# Tuning a nanobody against glycine cleavage system H protein

A tyrosine stands out as the only aromatic residue in this binding site on the glycine cleavage system H protein from Chloroflexota. Around it lie hydrophobic side chains, asparagines and several acidic groups. The binder is a 113-residue nanobody, and each step tests one mutation on the current lead, the best design so far. Every structure and outcome here is computed by a predictive model, and none is measured.

Target sequence: MSQNEIRYSKEHEWVKSTEEGLVLIGVTKFAQEQMGDVVYVEIDDVGTSCDQFAKVGEIESVKAVSDLYTPIGGEIVEINQELINNPELVNNDPLNEGWMLKIKVLDIQEINNLMTEEEYNKYIQQL

Starting nanobody: QVQLQESGGGLVQPGGSLRLSCAASGTGASLANAGWYRQAPGKERELVASIAGSGSKAYAESVEGRFTISRDNVKNTLYLQMNSLKPEDTAMYYCRDFPSKSWGQGTQVTVSS

Predicted structure:
């Protein structure tokens, strides 16, 4: 995965590279618009191994509780601690300060199961 | 261990007002990200209002414009000002501290003529 390339899942999660072998994960602008105001985010513990598309957490909003699925498999190595007291970052800056977890990627070929930005934009327009 | 104590509930007529308080104590008590839930008989507990560390507030659609959440960081106390109360607001009201996942014991609000 090249630097600054973002890939997307059908569950409206994004993944982007930060440094060799490490990726950040969060939800898309479309997803946070559907969820409404986020009040709480819970992510599985650092050190947890997860498969591609596995549930790794929950997002609670004023409307509902939604599951968070990882777009790529690996080991959770960091959780965004700012979300503990400032969960609205998911709404206000979903692609940057609203990142949720960092994963050490096990198999980078899994990005081939994900959508490009163009494919994702077409996907959400058909919803 | 965070301990939460709600107070301020009671019986009120439709159109009336109540102010709920939630005092937090114990190690790690801050209410920096906290909220109010309610549970009516036979229904599931639902989020009513929240306030984040930044002061950002969020409300359930059913109470927006009528309820106001606030926090006193010095007293470590969370408030819910409830105006224009309706019979459907009748419920047990609970305070929650999100990071510690702690709940209070609740305070009853009853809106009846």
């Amino acid at each position: 995965m090249s630097q600054n390339e973002i890939r997307y899942s059908k569950e409206h999660e994004w993944v982007k590279s930060t440094e060799e072998g490490l990726v950040l994960i969060g939800v898309t602008k479309f997803a946070q618009e559907q969820m409404g105001d986020v009040v709480y985010v819970e992510i599985d513990d650092v050190g947890t191994s997860c498969d591609q598309f596995a549930k790794v957490g929950e997002i609670e909003s004023v409307k509902a509780v939604s599951d968070l699925y990882t777009p790529i498999g690996g080991e959770i190595v960091e959780i965004n601690q700012e979300l503990i007291n400032n969960p609205e970052l998911v709404n206000n800056d979903p692609l940057n300060e609203g990142w949720m977890l960092k994963i050490k990627v096990l198999d980078i070929q899994e990005i081939n199961n994900l959508m490009t930005e163009e494919e994702y934009n077409k996907y959400i327009q058909q919803l | 261990q965070v301990q939460l104590q709600e107070s301020g509930g009671g019986l009120v007529q439709p159109g009336g007002s109540l102010r709920l308080s939630c005092a937090a104590s114990g190690t790690g008590a801050s209410l920096a990200n906290a909220g109010w839930y309610r549970q009516a008989p036979g229904k599931e507990r639902e989020l009513v209002a929240s306030i984040a560390g930044s002061g950002s507030k969020a409300y359930a659609e059913s109470v927006e414009g009528r309820f106001t959440i606030s926090r006193d960081n010095v007293k470590n106390t969370l408030y819910l000002q409830m105006n224009s109360l309706k019979p459907e607001d009748t419920a047990m009201y609970y305070c929650r501290d999100f990071p510690s996942k702690s709940w209070g014991q609740g305070t009853q609000v009853t809106v009846s003529s």

Numbering runs sequentially along each chain and follows no antibody scheme. On the target, V39, Y40, E42 and E60 sit in strands, I84, N85, P87 and E88 are helical, and D37, V38, V62 and N86 lie in loops.

In the starting complex, the nanobody's CDR1 and CDR2 loops lie against the target's helical residues and reach toward V39 and D37. From CDR3, R96 and K101 form salt bridges with the target's E60 and E42, respectively. The framework takes part too: its Y37 hydrogen-bonds to the target's E60, and its L47 rests on the target's V39 and V62.

## Step 1: S50→L

The binder's S50, in CDR2, packs against the target's V39. Replacing it with leucine is predicted to weaken binding greatly, so the starting design remains the current lead.

The mutant has no reliable modelled pose, which leaves no new contacts to interpret. Leucine suits a valine neighbour chemically, but there may simply be no room for it.

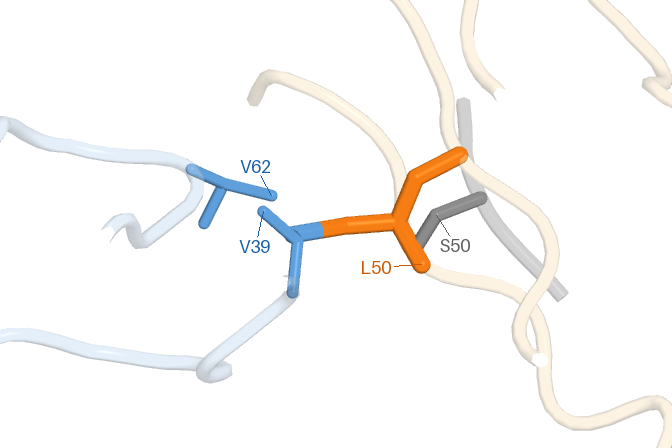
S50→L is shown near the target's V39 and V62, with the old side chain in gray, the new one in orange and the target's residues in blue. In every panel, a dashed line is a polar contact in that particular model; the text counts only contacts that most of the models share.

## Step 2: S56→R

Further along CDR2, S56 rests against the target's E88. Arginine here is predicted to strengthen binding, and this mutant becomes the current lead.

R56 still lies against E88, so the contacts alone do not explain the gain. A long, positively charged side chain plausibly suits a surface that carries both E88 and D37.

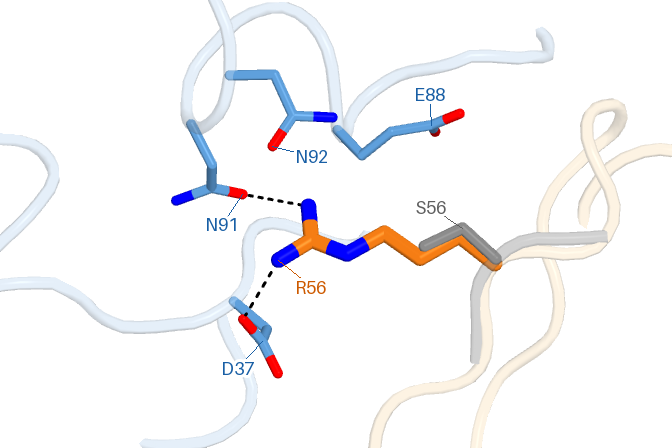
S56→R is shown with the target's D37, E88, N91 and N92.

## Step 3: F98→Y

In CDR3, the ring of F98 sits on the target's V39 and Y40, and tyrosine adds a hydroxyl to that ring. The change is predicted to strengthen binding, so Y98 joins R56 in the current lead.

The same target residues support the new ring, and no added hydrogen bond appears. Tyrosine may preserve the packing while offering a more polar edge near the target's E60, though that is only an inference.

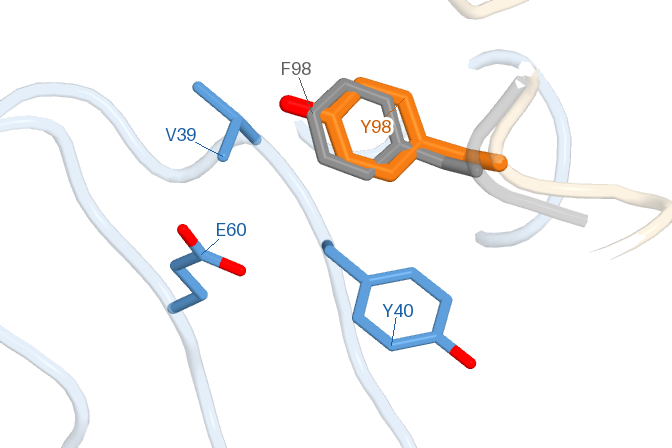
F98→Y is shown beside the target's V39, Y40 and E60.

## Step 4: Y98→E

This mutation trades the ring lying on the target's V39 and Y40 for an acidic glutamate. Binding is predicted to weaken sharply, and the current lead keeps Y98.

E98 touches Y40 but loses V39, and its negative charge sits close to the target's E60. The binder's R96 also loses its salt bridge to E60. Poorer packing and charge repulsion probably act together, showing how one mutation can disturb a neighbour's contact as well as its own.

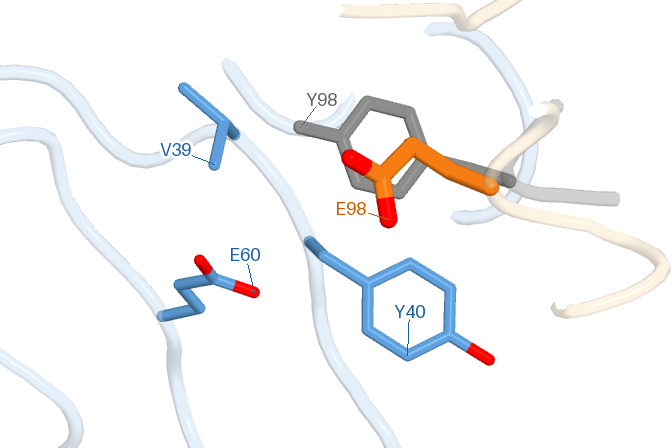
Y98→E is shown with the target's V39, Y40 and E60.

## Step 5: N33→I

N33, in CDR1, hydrogen-bonds to the target's backbone at V39 and I84 and packs against N85 and P87. With isoleucine in its place, binding is predicted to weaken severely, and the mutation is dropped.

I33 touches only the target's I84. Elsewhere, the binder's S54 loses its backbone hydrogen bond to N86, A58 leaves D37, and Y98 leaves V39. Isoleucine branches close to the backbone, and such widespread losses suggest that its shape stops the surfaces from settling together.

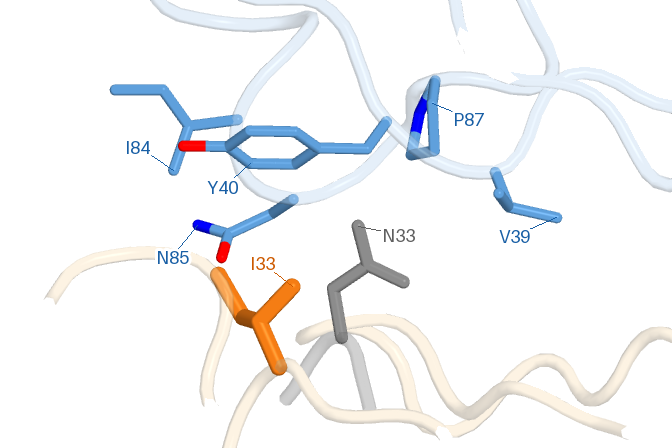
N33→I is shown among the target's V39, Y40, I84, N85 and P87.

## Step 6: S54→N

S54, in CDR2, has a backbone hydrogen bond with the target's N86 and also hydrogen-bonds to E88. Asparagine is predicted to weaken binding, leaving the current lead as it is.

N54 keeps the bond to E88 but lacks the one to N86. Both side chains are polar, yet the larger amide may nudge the loop out of the position that this backbone bond requires.

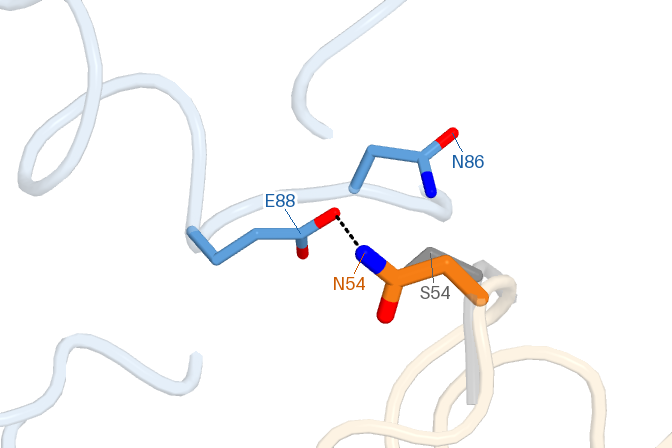
S54→N is shown next to the target's N86 and E88.

## Step 7: A32→E

The CDR1 residue A32 only grazes the target's N85. Substituting glutamate is predicted to leave binding about the same, and the current lead retains alanine.

E32 does form a hydrogen bond to N85. At the edge of an interface, such a bond may do little more than replace one with water, so an extra contact need not bring a benefit.

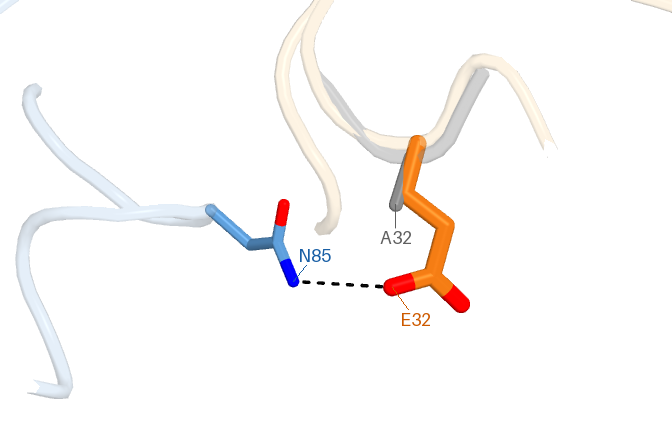
A32→E is shown beside the target's N85.

## Step 8: A52→S

A52, in CDR2, makes only faint contact with the target's N85, P87 and E88. A change to serine is predicted to strengthen binding, and the current lead now carries S52, R56 and Y98.

The new hydroxyl hydrogen-bonds to the target's E88, which is already a partner of the binder's S54. Serine probably helps because it reaches this carboxylate while adding very little volume.

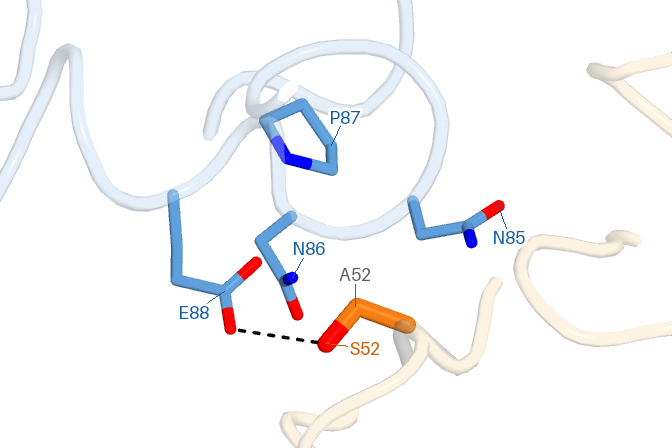
A52→S is shown with the target's N85, N86, P87 and E88.

## Step 9: Y98→R

Here the CDR3 tyrosine resting on the target's V39 and Y40 gives way to a positively charged arginine. The result is predicted to weaken binding, so tyrosine stays.

R98 packs on both residues and forms a salt bridge with the target's E60, but the nanobody shifts. Its N33 moves off N85 and P87 onto Y40. Its S52 gives up the bond to E88, instead bonding to the backbone of N85 and touching P87. The salt bridge apparently cannot repay this rearrangement, and an aromatic ring seems to seat the binder better than either charged replacement.

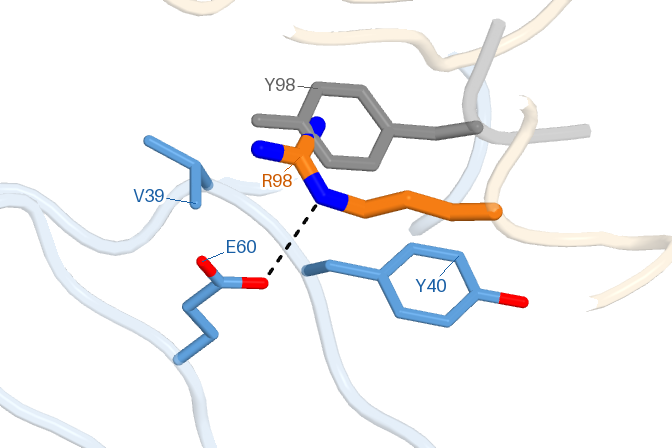
Y98→R is shown against the target's V39, Y40 and E60.

## Step 10: Y59→V

Y59, at the end of CDR2, just brushes the target's V62. Shrinking it to valine is predicted to make little difference to binding, and the current lead is unchanged.

V59 has similarly slight contact with V62, which suggests that the ring contributes little to this interface.

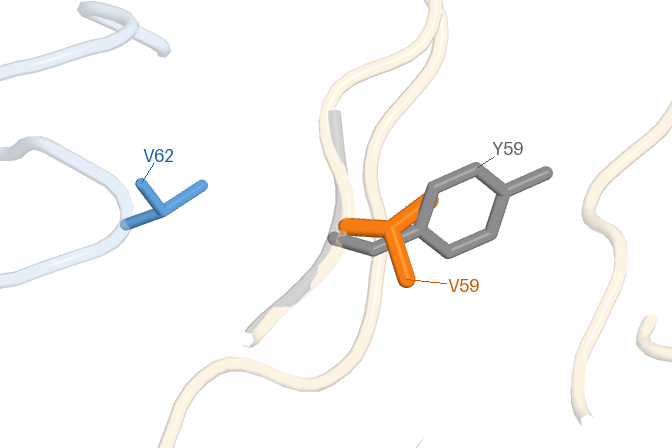
Y59→V is shown near the target's V62.

## Step 11: A58→H

The methyl group of A58, in CDR2, packs against the target's D37. Histidine at this position is predicted to weaken binding substantially and is not carried forward.

H58 touches both D37 and V62 on the target, but the pose moves. The binder's N33 loses its hydrogen bonds to the V39 and I84 backbone and slides from N85 to Y40, while S52 and S54 bond to the backbone of N85. The ring probably needs more room than the original pose provides.

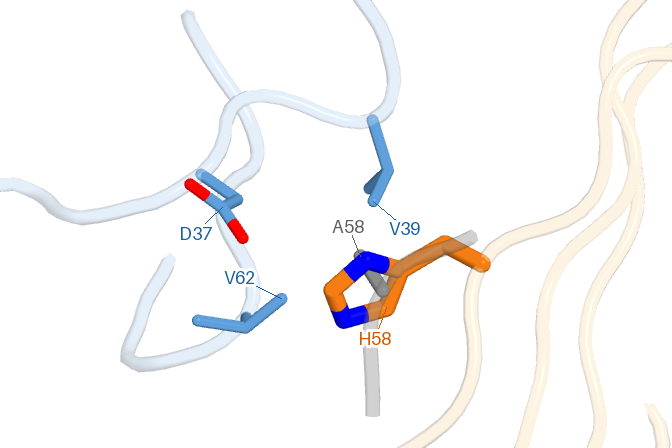
A58→H is shown with the target's D37, V39 and V62.

## Step 12: P99→K

P99, in CDR3, leans on the target's I84. When it becomes lysine, predicted binding hardly changes, so the current lead keeps proline.

K99 also packs on I84. The hydrocarbon stretch of lysine can probably stand in for the proline ring, while its charge finds no partner.

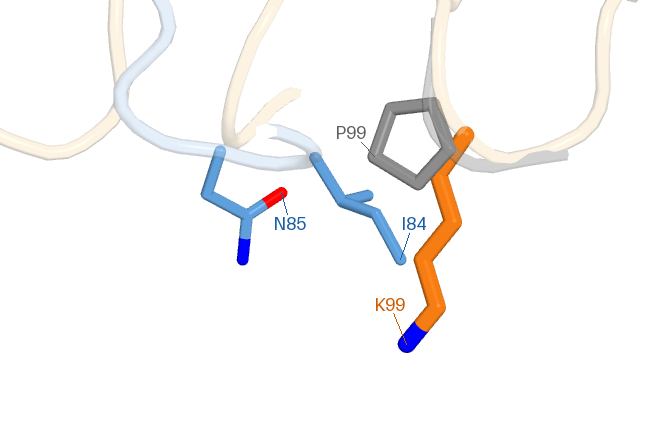
P99→K is shown beside the target's I84 and N85.

## Step 13: P99→R

The same proline, still against the target's I84, now becomes arginine. This is predicted to neither strengthen nor weaken binding appreciably, and P99 stays.

R99 maintains the I84 contact without forming a salt bridge. Although the target is acidic, positive charge seems to offer little where the immediate neighbour is hydrophobic.

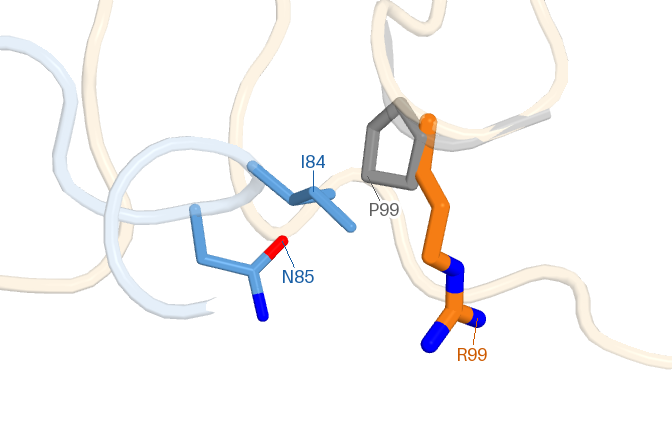
P99→R is shown with the target's I84 and N85.

## Step 14: S52→R

In the current lead, S52 of CDR2 hydrogen-bonds to the target's E88. Putting arginine there is predicted to weaken binding by a wide margin, so serine is retained.

R52 packs on the target's P87 and E88 and hydrogen-bonds to the backbone of V38, but it neither keeps the E88 hydrogen bond nor forms a salt bridge. A position that accommodates alanine and serine is probably too cramped for arginine to use its charge well.

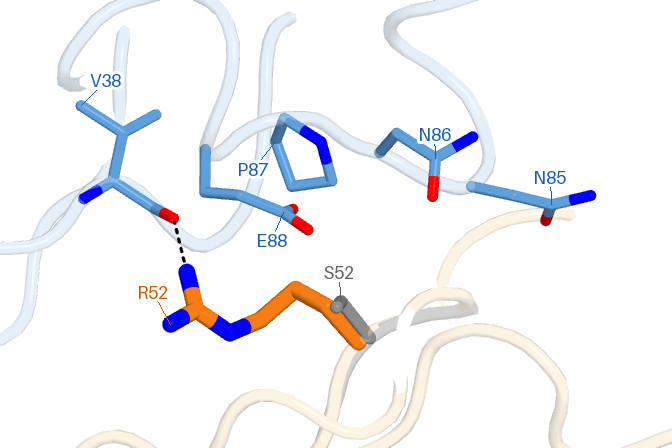
S52→R is shown among the target's V38, N85, N86, P87 and E88.

## Step 15: P99→V

Valine, small and hydrophobic, replaces the CDR3 proline that touches the target's I84. Binding is predicted to stay roughly level, and the current lead stands.

V99 packs on I84 just as proline, lysine and arginine do. The position appears tolerant, perhaps needing only some hydrocarbon surface to lay against the isoleucine.

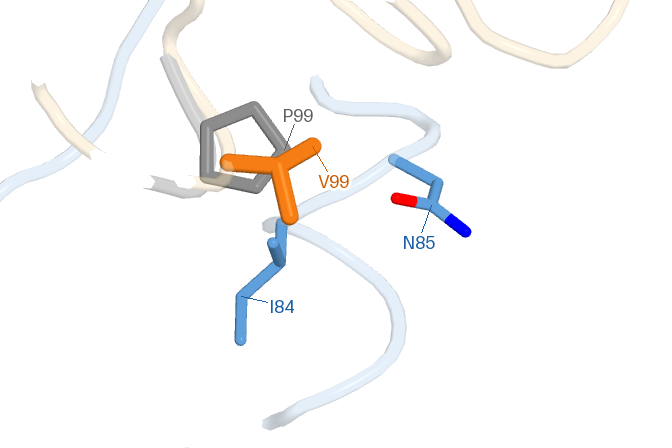
P99→V is shown next to the target's I84 and N85.

## Step 16: A58→K

This mutation puts lysine in place of the CDR2 alanine that rests on the target's D37. It is predicted to weaken binding drastically, and A58 remains.

K58 forms a salt bridge with D37, yet the nanobody moves much as it does with histidine. Its N33 again loses the bonds to the V39 and I84 backbone and exchanges N85 for Y40. Its S52 bonds to the backbone of N85, and S54 packs on that residue. Since chemically different side chains cause similar shifts, size is the likely problem.

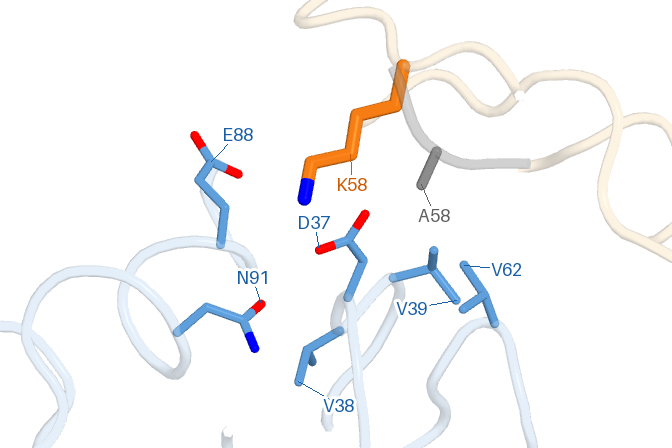
A58→K is shown with the target's D37, V38, V39, V62, E88 and N91.

## Step 17: N33→A

Alanine removes the CDR1 amide that bonds to the target's V39 and I84 backbone and lies against N85 and P87. Predicted binding is essentially unchanged, and the current lead keeps N33.

A33 touches only the target's N85, and the binder's Y98 loses contact with V39. The hydrogen bonds of N33 therefore look dispensable. This suggests that isoleucine's penalty comes from its bulk and branching, and that the lost N33 bonds alone do not explain the penalties at position 58.

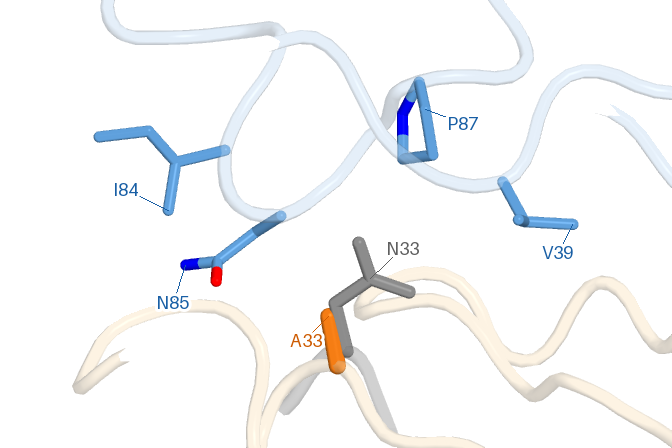
N33→A is shown with the target's V39, I84, N85 and P87.

## The final design

The best design overall comes from step 8 and combines A52→S, S56→R and F98→Y. It is predicted to bind far more strongly than the starting nanobody, and its interface is modelled with confidence.

Final sequence: QVQLQESGGGLVQPGGSLRLSCAASGTGASLANAGWYRQAPGKERELVASISGSGRKAYAESVEGRFTISRDNVKNTLYLQMNSLKPEDTAMYYCRDYPSKSWGQGTQVTVSS

In this complex, the binder's R56 forms a salt bridge with the target's D37 and a hydrogen bond to the backbone of V38 while still resting on E88. These contacts are not seen at step 2, but they support the idea that arginine suits this acidic patch.

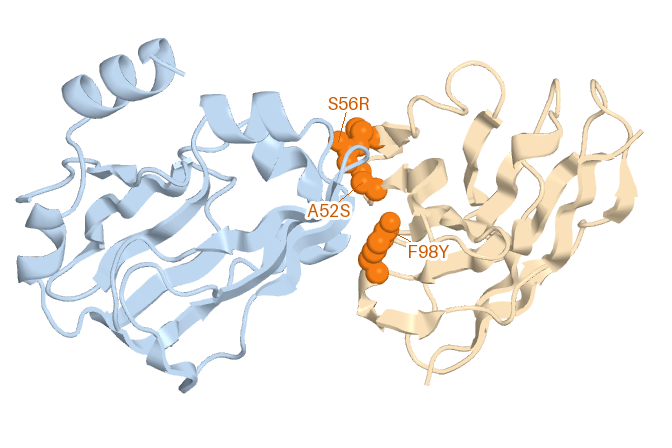
The whole final complex is shown with the target in pale blue, the binder in pale orange and the side chains that differ from the start as orange spheres.

## What this target wants from a binder

The predictions favor an aromatic ring at binder position 98, preferably tyrosine, over the target's V39 and Y40. They also favor serines at 52 and 54 to hydrogen-bond with the target's E88, and arginine at 56 to span E88 and D37. The binder's Y37, L47, G53, R96 and K101 hold their contacts from the starting design to the final one, but no mutation tests their importance.

Small side chains are favored at binder positions 50, 52, 54 and 58, and position 33 accepts asparagine or alanine. Positions 32, 59 and 99 tolerate the changes tried without gaining from them.

The predictions argue against bulk in those close-fitting CDR2 positions, isoleucine at 33, and charged residues at 98, especially an acid near the target's E60. A new salt bridge is no guarantee of stronger predicted binding when it comes with a shift of the whole nanobody.